Minibinder replacements against a cyanobacterial SCP domain-containing protein

The target was an SCP domain-containing protein from Cyanobacteriota.

Target sequence: MDLAKLRSDAVSAHNTHRAKHKSPNVTIDNTLNESAQAWAQTIAAKGDLEHSTNRNNVGENIYWGGDSASLGSTAVDEWYSEIKDYDYNNPVFSGATGHFTQVVWKGSTKVGCGAAPGPATIDGTKYDGVYVVCQYSPAGNVKGQFADNVLKP

Starting minibinder sequence: QKIKKLLKKGKNIKLELSDFYDYDEDDDIPVPIKDWLKIKFEDEDGNLIGEIIELKKEKKKKKQ

The predicted pose of the binder on its target:
Amino acid sequence: MDLAKLRSDAVSAHNTHRAKHKSPNVTIDNTLNESAQAWAQTIAAKGDLEHSTNRNNVGENIYWGGDSASLGSTAVDEWYSEIKDYDYNNPVFSGATGHFTQVVWKGSTKVGCGAAPGPATIDGTKYDGVYVVCQYSPAGNVKGQFADNVLKP
Amino acid sequence: QKIKKLLKKGKNIKLELSDFYDYDEDDDIPVPIKDWLKIKFEDEDGNLIGEIIELKKEKKKKKQ
């Protein structure tokens, strides 16, 4: 796995989408890269999606799916695709849109990502795949702050 | 259930998890309070054929 490419592709995909929403570019943070990598390895070993803990004002998006050379951009594009369900007239958190809102969150300025191969169990069946974890500082998806942080394109 | 039907039709599966944050009354730092799992099912060509969204875990605020 080429983590450098994954991280570069993820940041580029974030910034492509963020520009459409008038959100400033995020920059790579190596501490977030290392934290995200450590967590990706942890959940890959467990074989289950779980958010990390002890994240002082750090947001987190997690993706699991098939491996590819473009995994960094694929994960971000999948998170962003939730834009189709976001209601700018009712700007609140939803499980249907929470990945999208973190991707474009205006107040998040730094991002770090990691990835590790591991299984996921779905309805009792184990599937092979890759976990991608991205972490954001400051955290997005904060109650009451969606209108100011998720602008209409 | 819908998941079993989608597993029979789908060829590719994607899973996603995101956070929601709220402020504790006594803290200035937002804390995550809900985990939402999204399961996407795709055909061989990568077209979305269905998705399921579940509340995976509702975290209780840490008491100190």

All structures and effects on binding were computed rather than measured, each outcome reflecting how favorable a predicted interface looked.

Mutant 1. For the binder in complex with the target, I to L at position 13 was predicted to be affinity-neutral. In the binder's first strand, I13 had touched target W64, I122 and Y127, and leucine kept I122 and Y127. Either aliphatic side chain appeared to suit this hydrophobic patch. The starting design remained the template.

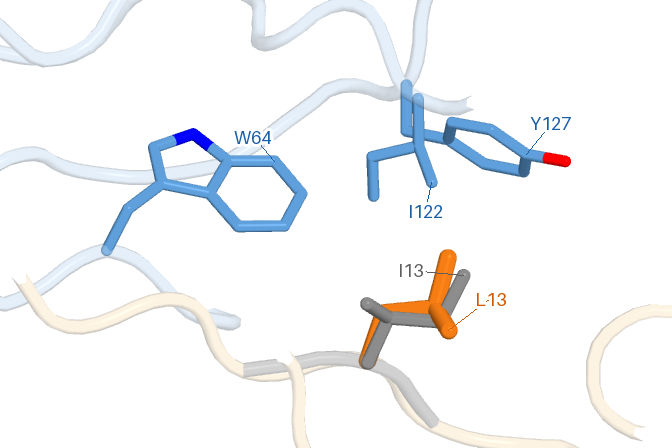
I to L at binder position 13, with the old side chain in gray, the new one in orange and target W64, I122 and Y127 in blue. Here and below, any dashes link polar atoms that lie close in one sampled model; only those that persist from model to model count as bonds in the text.

Mutant 2. With F to R at position 20, the binder's modelled hold on the target was about unchanged. F20, in the first strand, had rested against target F93, K143 and F146. Arginine kept F93 but put a positive charge near K143, which lost its salt bridge to binder D22. The contacts did not explain why this was tolerated. The template was kept.

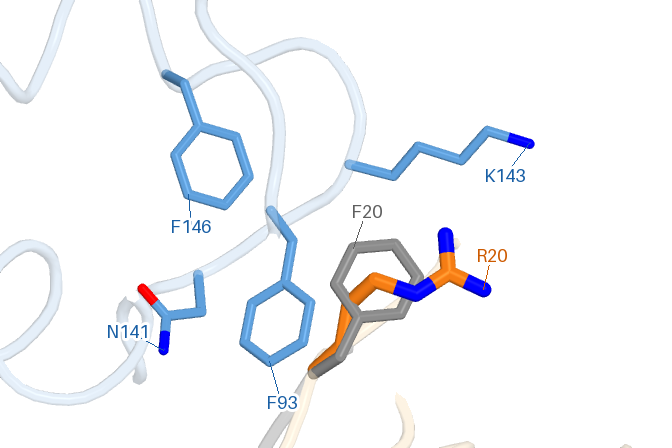
F to R at position 20, beside target F93, N141, K143 and F146.

Mutant 3. Following Y to V at position 21, the target was expected to be bound about as well as by the template. This first-strand tyrosine had hydrogen-bonded to target R55 and the V58 backbone. Valine lost those bonds but still touched target V142 and kept the backbone pairing with N141 and K143, which suggested that the main chain mattered more here. The replacement was not adopted.

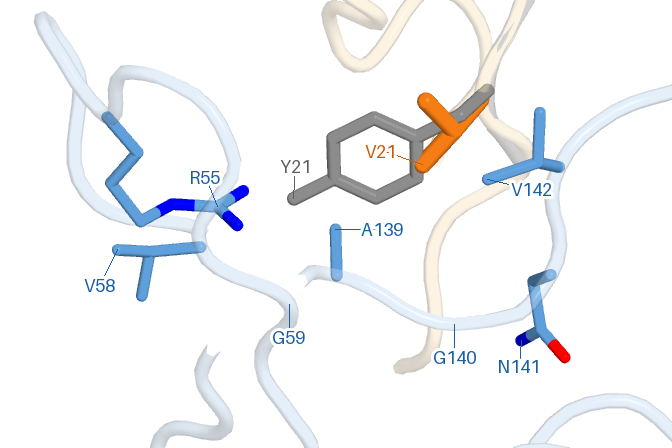
Y to V at position 21, among target R55, V58, N141 and V142.

Mutant 4. K to Y at position 59 was a predicted winner for binding, by a wide margin. The lysine, in the binder's third strand, had made no steady target contact, whereas tyrosine hydrogen-bonded to target R55. Binder I29 and P32 also gained contacts with target N56 and R55, respectively. Placing a neutral hydrogen-bonding ring near an arginine, instead of a positive charge, may have settled the binder against this target loop. This mutant became the template.

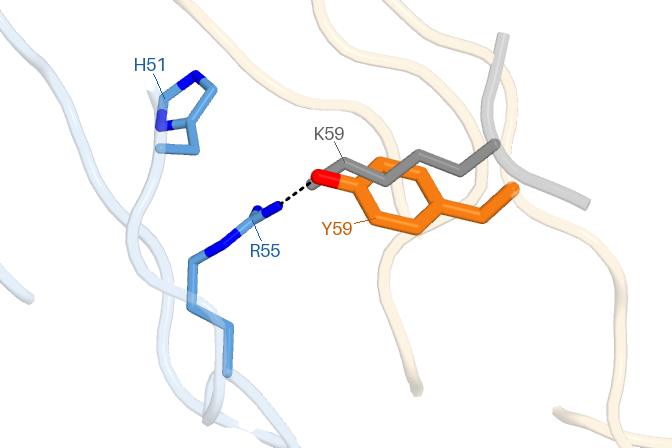
K to Y at position 59, near target H51 and R55.

Mutant 5. The computed outcome for L to K at position 17, relative to the template, was a loss. L17, in the first strand, had nestled among target L49, E50, H51 and I62. Lysine kept the backbone hydrogen bonds to target I62 and H99 but no longer packed against I62. A charged, flexible chain probably suited this partly hydrophobic site less well, and L17 was kept.

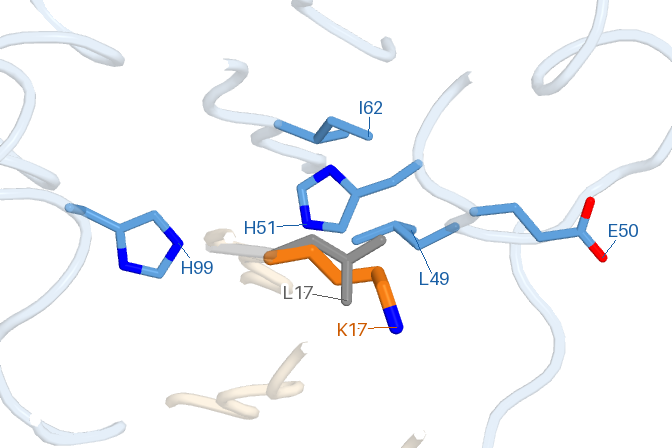
L to K at position 17, among target L49, E50, H51, I62 and H99.

Mutant 6. P to D at position 30 was predicted to be a strongly affinity-reducing replacement. This loop proline had lain against target N57 and V142, with a backbone hydrogen bond to N57. Aspartate touched target N54 instead, and binder Y21 lost contact with target G59 and V142. The rigid proline may have held the loop in register, and it stayed in the template.

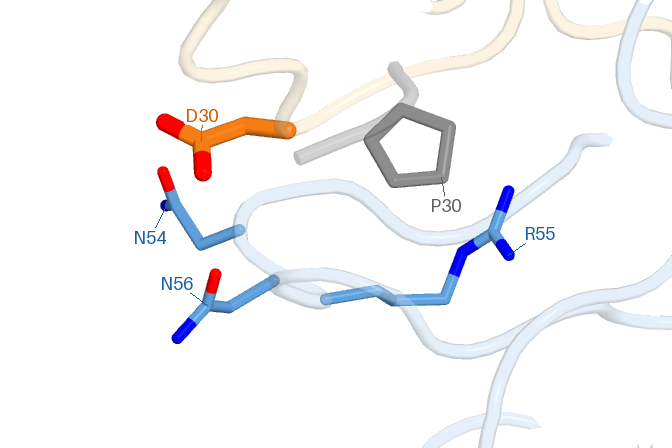
P to D at position 30, near target N54, R55 and N56, with the old binder laid onto the new pose.

Mutant 7. With E to M at position 16, S to F at position 18 and Y to F at position 21, the modelled hold on the target loosened. Along the first strand, M16 replaced a like-charge approach to target E78 with packing, and F18 reached target G95. F21, lacking the hydroxyl, lost the hydrogen bonds to target R55 and V58. No single replacement could be blamed, and none was carried forward.

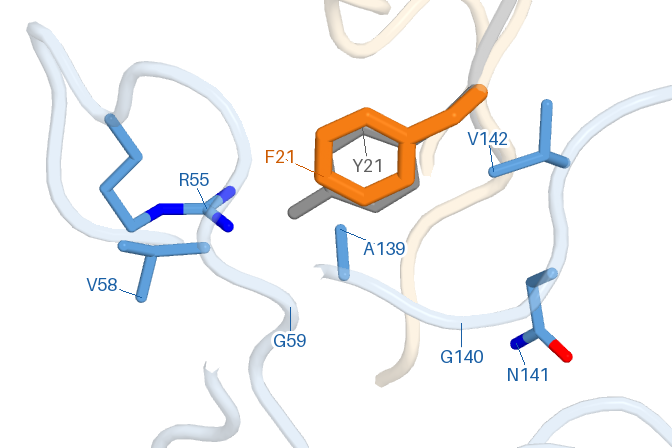
Y to F at position 21, among target R55, V58, G59 and V142.

Mutant 8. Following I to K at position 13, Y to L at position 23 and D to N at position 35, predicted binding was far worse than the template's. The binder could not be placed reliably, so its new contacts were unknown. Previously, I13 had covered the hydrophobic patch around target W64, loop residue Y23 had touched target V142, and second-strand D35 had formed a salt bridge with target R55. Adding charge to the patch or removing the bridge could have contributed. The template stood.

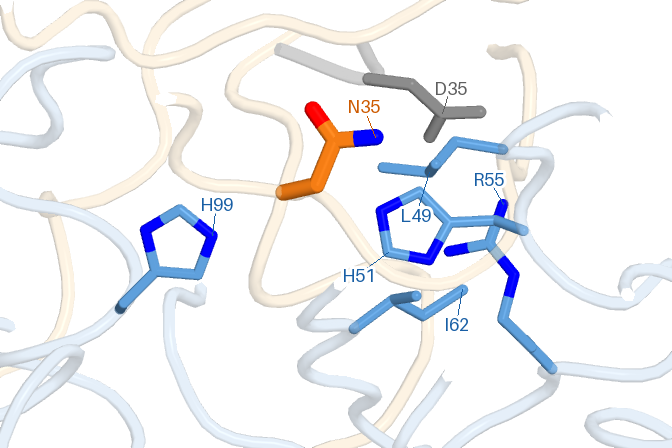
D to N at position 35, near target H51 and R55, with the mutant laid onto the template's pose.

Mutant 9. The mutant with K to R at position 40 was a predicted loser for binding. Both side chains formed a salt bridge from the second strand to target E78, so the local contacts did not explain the result. Elsewhere, binder P32, D35 and Y59 lost their interactions with target R55, perhaps through a shift in the binder's seating. K40 was retained.

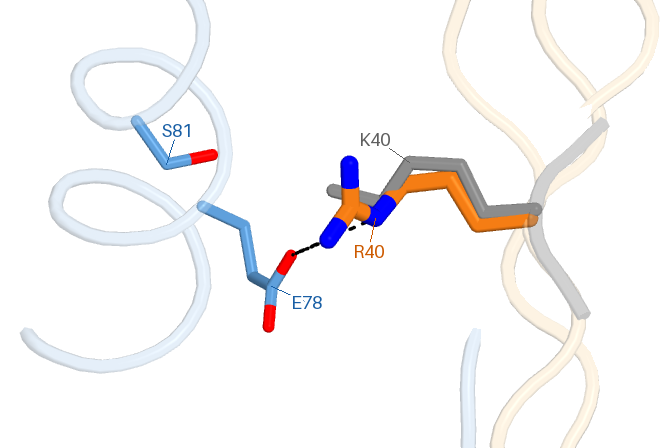
K to R at position 40, beside target E78 and S81.

Mutant 10. The mutant with L to Y at position 17 was computed to lose affinity. Tyrosine kept leucine's target neighbors and backbone hydrogen bonds, but binder E16 lost contact with target Y63, and binder K56 its salt bridge to target D48. The larger ring may have nudged the surrounding interface apart. It was not adopted.

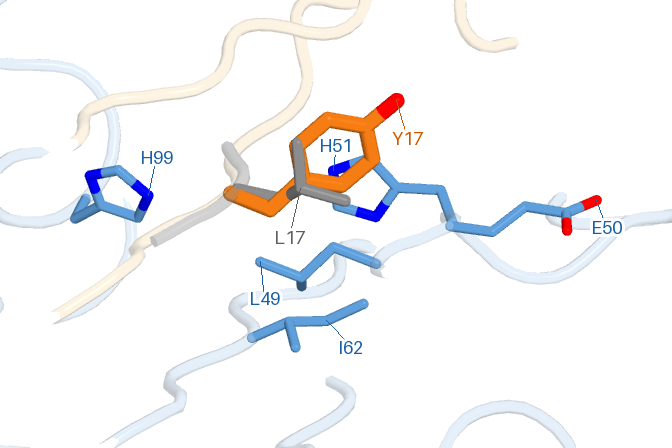
L to Y at position 17, among target L49, E50, H51, I62 and H99.

Mutant 11. The predicted outcome for L to Q at position 15, E to M at position 16 and Y to F at position 21 was a large loss. No trustworthy bound arrangement emerged. In the template, first-strand L15 had sat against target L49, W64 and I122 while pairing with the W64 backbone. A polar amide there was a plausible cause, though it was not isolated. All three replacements were dropped.

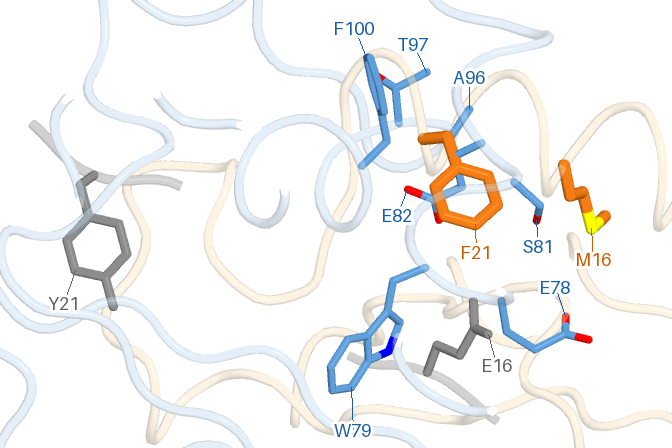
Y to F at position 21 and E to M at position 16, laid onto the template's pose, with target E78, W79 and E82.

Mutant 12. Together, E to F at position 16, S to F at position 18 and P to Q at position 32 were strongly affinity-reducing in the prediction. F16 added packing against target E78, F18 reached target F93 and G95, and second-strand Q32 hydrogen-bonded to target R55, which proline had only touched. However, binder I29, P30 and D35 lost interactions with target N56, N57 and R55, respectively. Those losses may have outweighed the additions, and the template was kept.

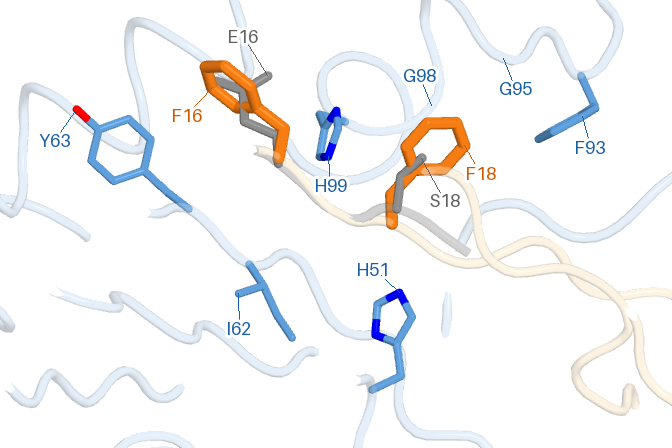
S to F at position 18 and E to F at position 16, among target Y63, F93, G95 and H99.

Mutant 13. With E to H at position 16, D to Q at position 19 and K to Y at position 38, the modelled hold on the target tightened. E16 had sat near the like charges of target E78 and E82, whereas H16 hydrogen-bonded to E78. First-strand Q19 exchanged a salt bridge with target R55 for a hydrogen bond. Second-strand Y38 leaned on target E82 and A96, giving up lysine's polar bonds to them. Relief of repulsion may have helped, but the credit could not be divided. All three entered the template.

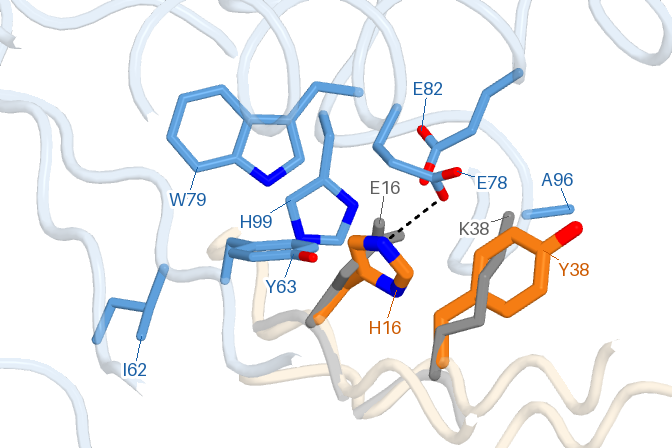
E to H at position 16 and K to Y at position 38, among target E78, W79, E82, A96 and H99.

Mutant 14. Following K to E at position 40, the target was expected to be bound far more weakly than by the template. K40 had formed a salt bridge with target E78 and a hydrogen bond with target S81, while the mutant yielded no dependable complex. Reversing the charge probably turned attraction into repulsion. Since arginine had also fared worse, positive charge alone seemed insufficient. Lysine stayed.

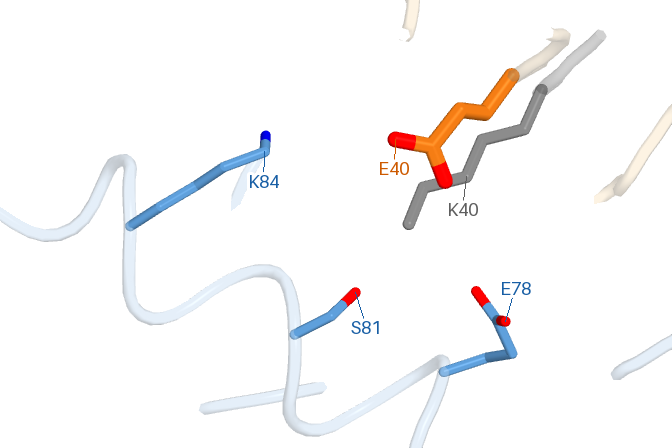
K to E at position 40, near target E78, S81 and K84.

Mutant 15. The combination of K to G at position 14, S to F at position 18 and E to F at position 42 was a heavy loser in predicted binding. Its placement on the target was too uncertain to read contacts from. First-strand K14 had touched target Y63 and formed a salt bridge with target E78. Glycine removed that side chain and may have destabilized the strand, but its share of the loss was unresolved. The template was unchanged.

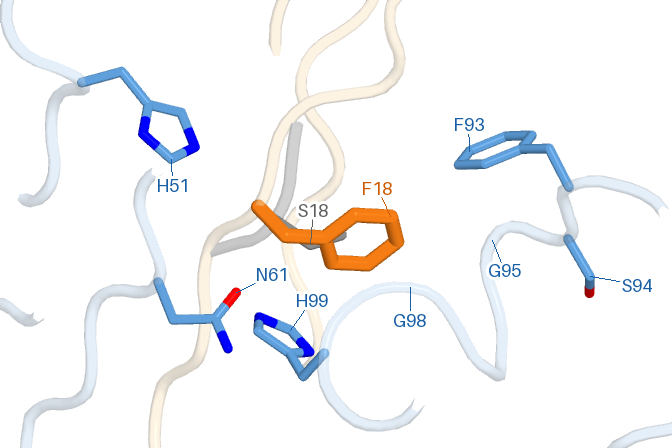
S to F at position 18, with target H51, F93, G95, G98 and H99.

Mutant 16. The mutant with only S to F at position 18 was predicted to lose much affinity. Serine had fitted against target G98 and H99, with backbone hydrogen bonds to target H51 and H99. Phenylalanine touched target G95 and H99 but lost those bonds, and was not kept. Every mutant carrying F18 had fared worse, even where the bonds survived, which suggested that the site had little room for a bulky ring.

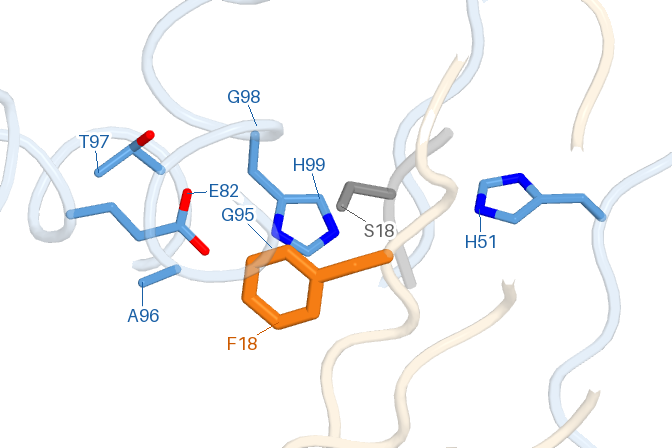
S to F at position 18, among target H51, G95, A96, G98 and H99.

Mutant 17. Against the template, the computed outcome for L to I at position 17 was a large loss. Isoleucine still touched target L49, H51 and I62 but not E50, and binder H16 lost its hydrogen bond to target E78. These modest changes hardly accounted for the size of the effect. Taken with lysine and tyrosine, the result suggested a need for leucine's particular shape, and L17 remained.

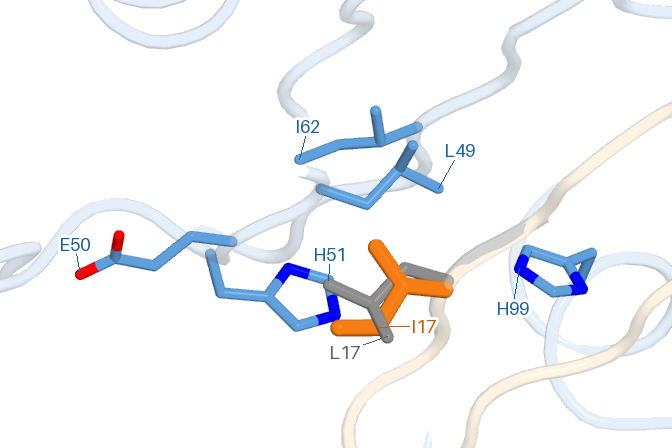
L to I at position 17, among target L49, E50, H51, I62 and H99.

Mutant 18. H to M at position 16 was predicted to be affinity-enhancing. Methionine gave up histidine's hydrogen bond to target E78, kept target W79 and H99, and added packing against target Y63 and E78. Binder E51 also gained a salt bridge with target K84. A flexible, nonpolar chain appeared to fit this largely aromatic site, so the earlier losses with M16 probably arose from the accompanying replacements or the different template. M16 was carried forward.

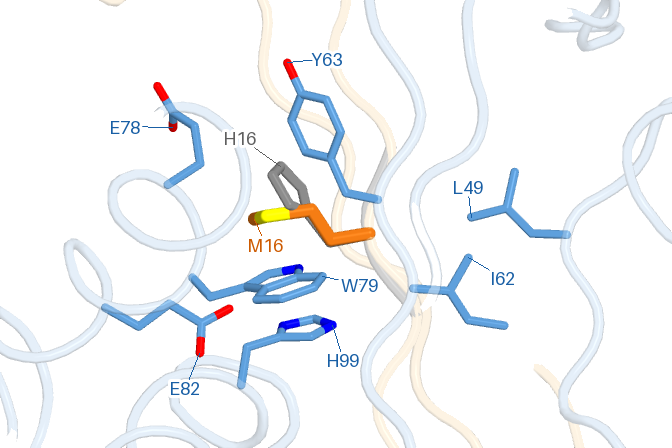
H to M at position 16, among target Y63, E78, W79 and H99.

The best design was mutant 18, which carried E to M at position 16, D to Q at position 19, K to Y at position 38 and K to Y at position 59. It had a confidently modelled interface and was predicted to bind far better than the starting design.

Final sequence: QKIKKLLKKGKNIKLMLSQFYDYDEDDDIPVPIKDWLYIKFEDEDGNLIGEIIELKKEYKKKKQ

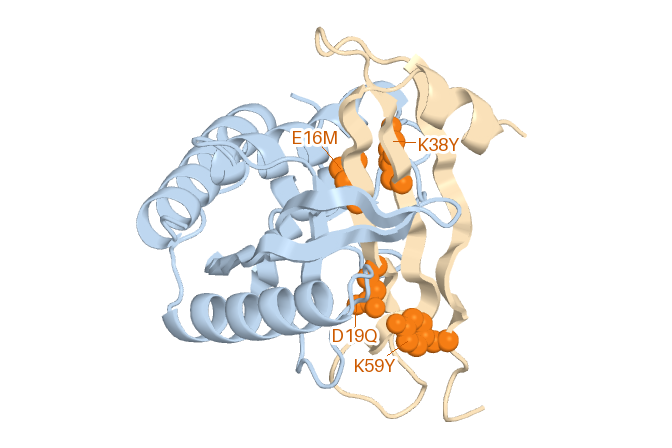
The final complex, with the target in pale blue, the binder in pale orange and the side chains that differ from the start as orange spheres.

Overall, the predictions favored a binder whose first strand carried the interface, pairing its backbone with target W64, I62, N141 and K143. Along that strand, they favored an aliphatic residue at position 13, methionine at 16, leucine specifically at 17 and a small serine at 18. Binder positions 20 and 21 were more forgiving, accepting arginine and valine. Binder K14 and L15 looked worth keeping, as did Q19 and Y38, although these positions were changed only in combinations. Beyond the first strand, the predictions favored proline at 30 against target N57, lysine at 40 facing target E78 and tyrosine at 59 reaching target R55. They argued against a bulky ring at binder position 18, a charged, aromatic or beta-branched residue at 17, aspartate at 30, arginine at 40 and added negative charge facing target E78.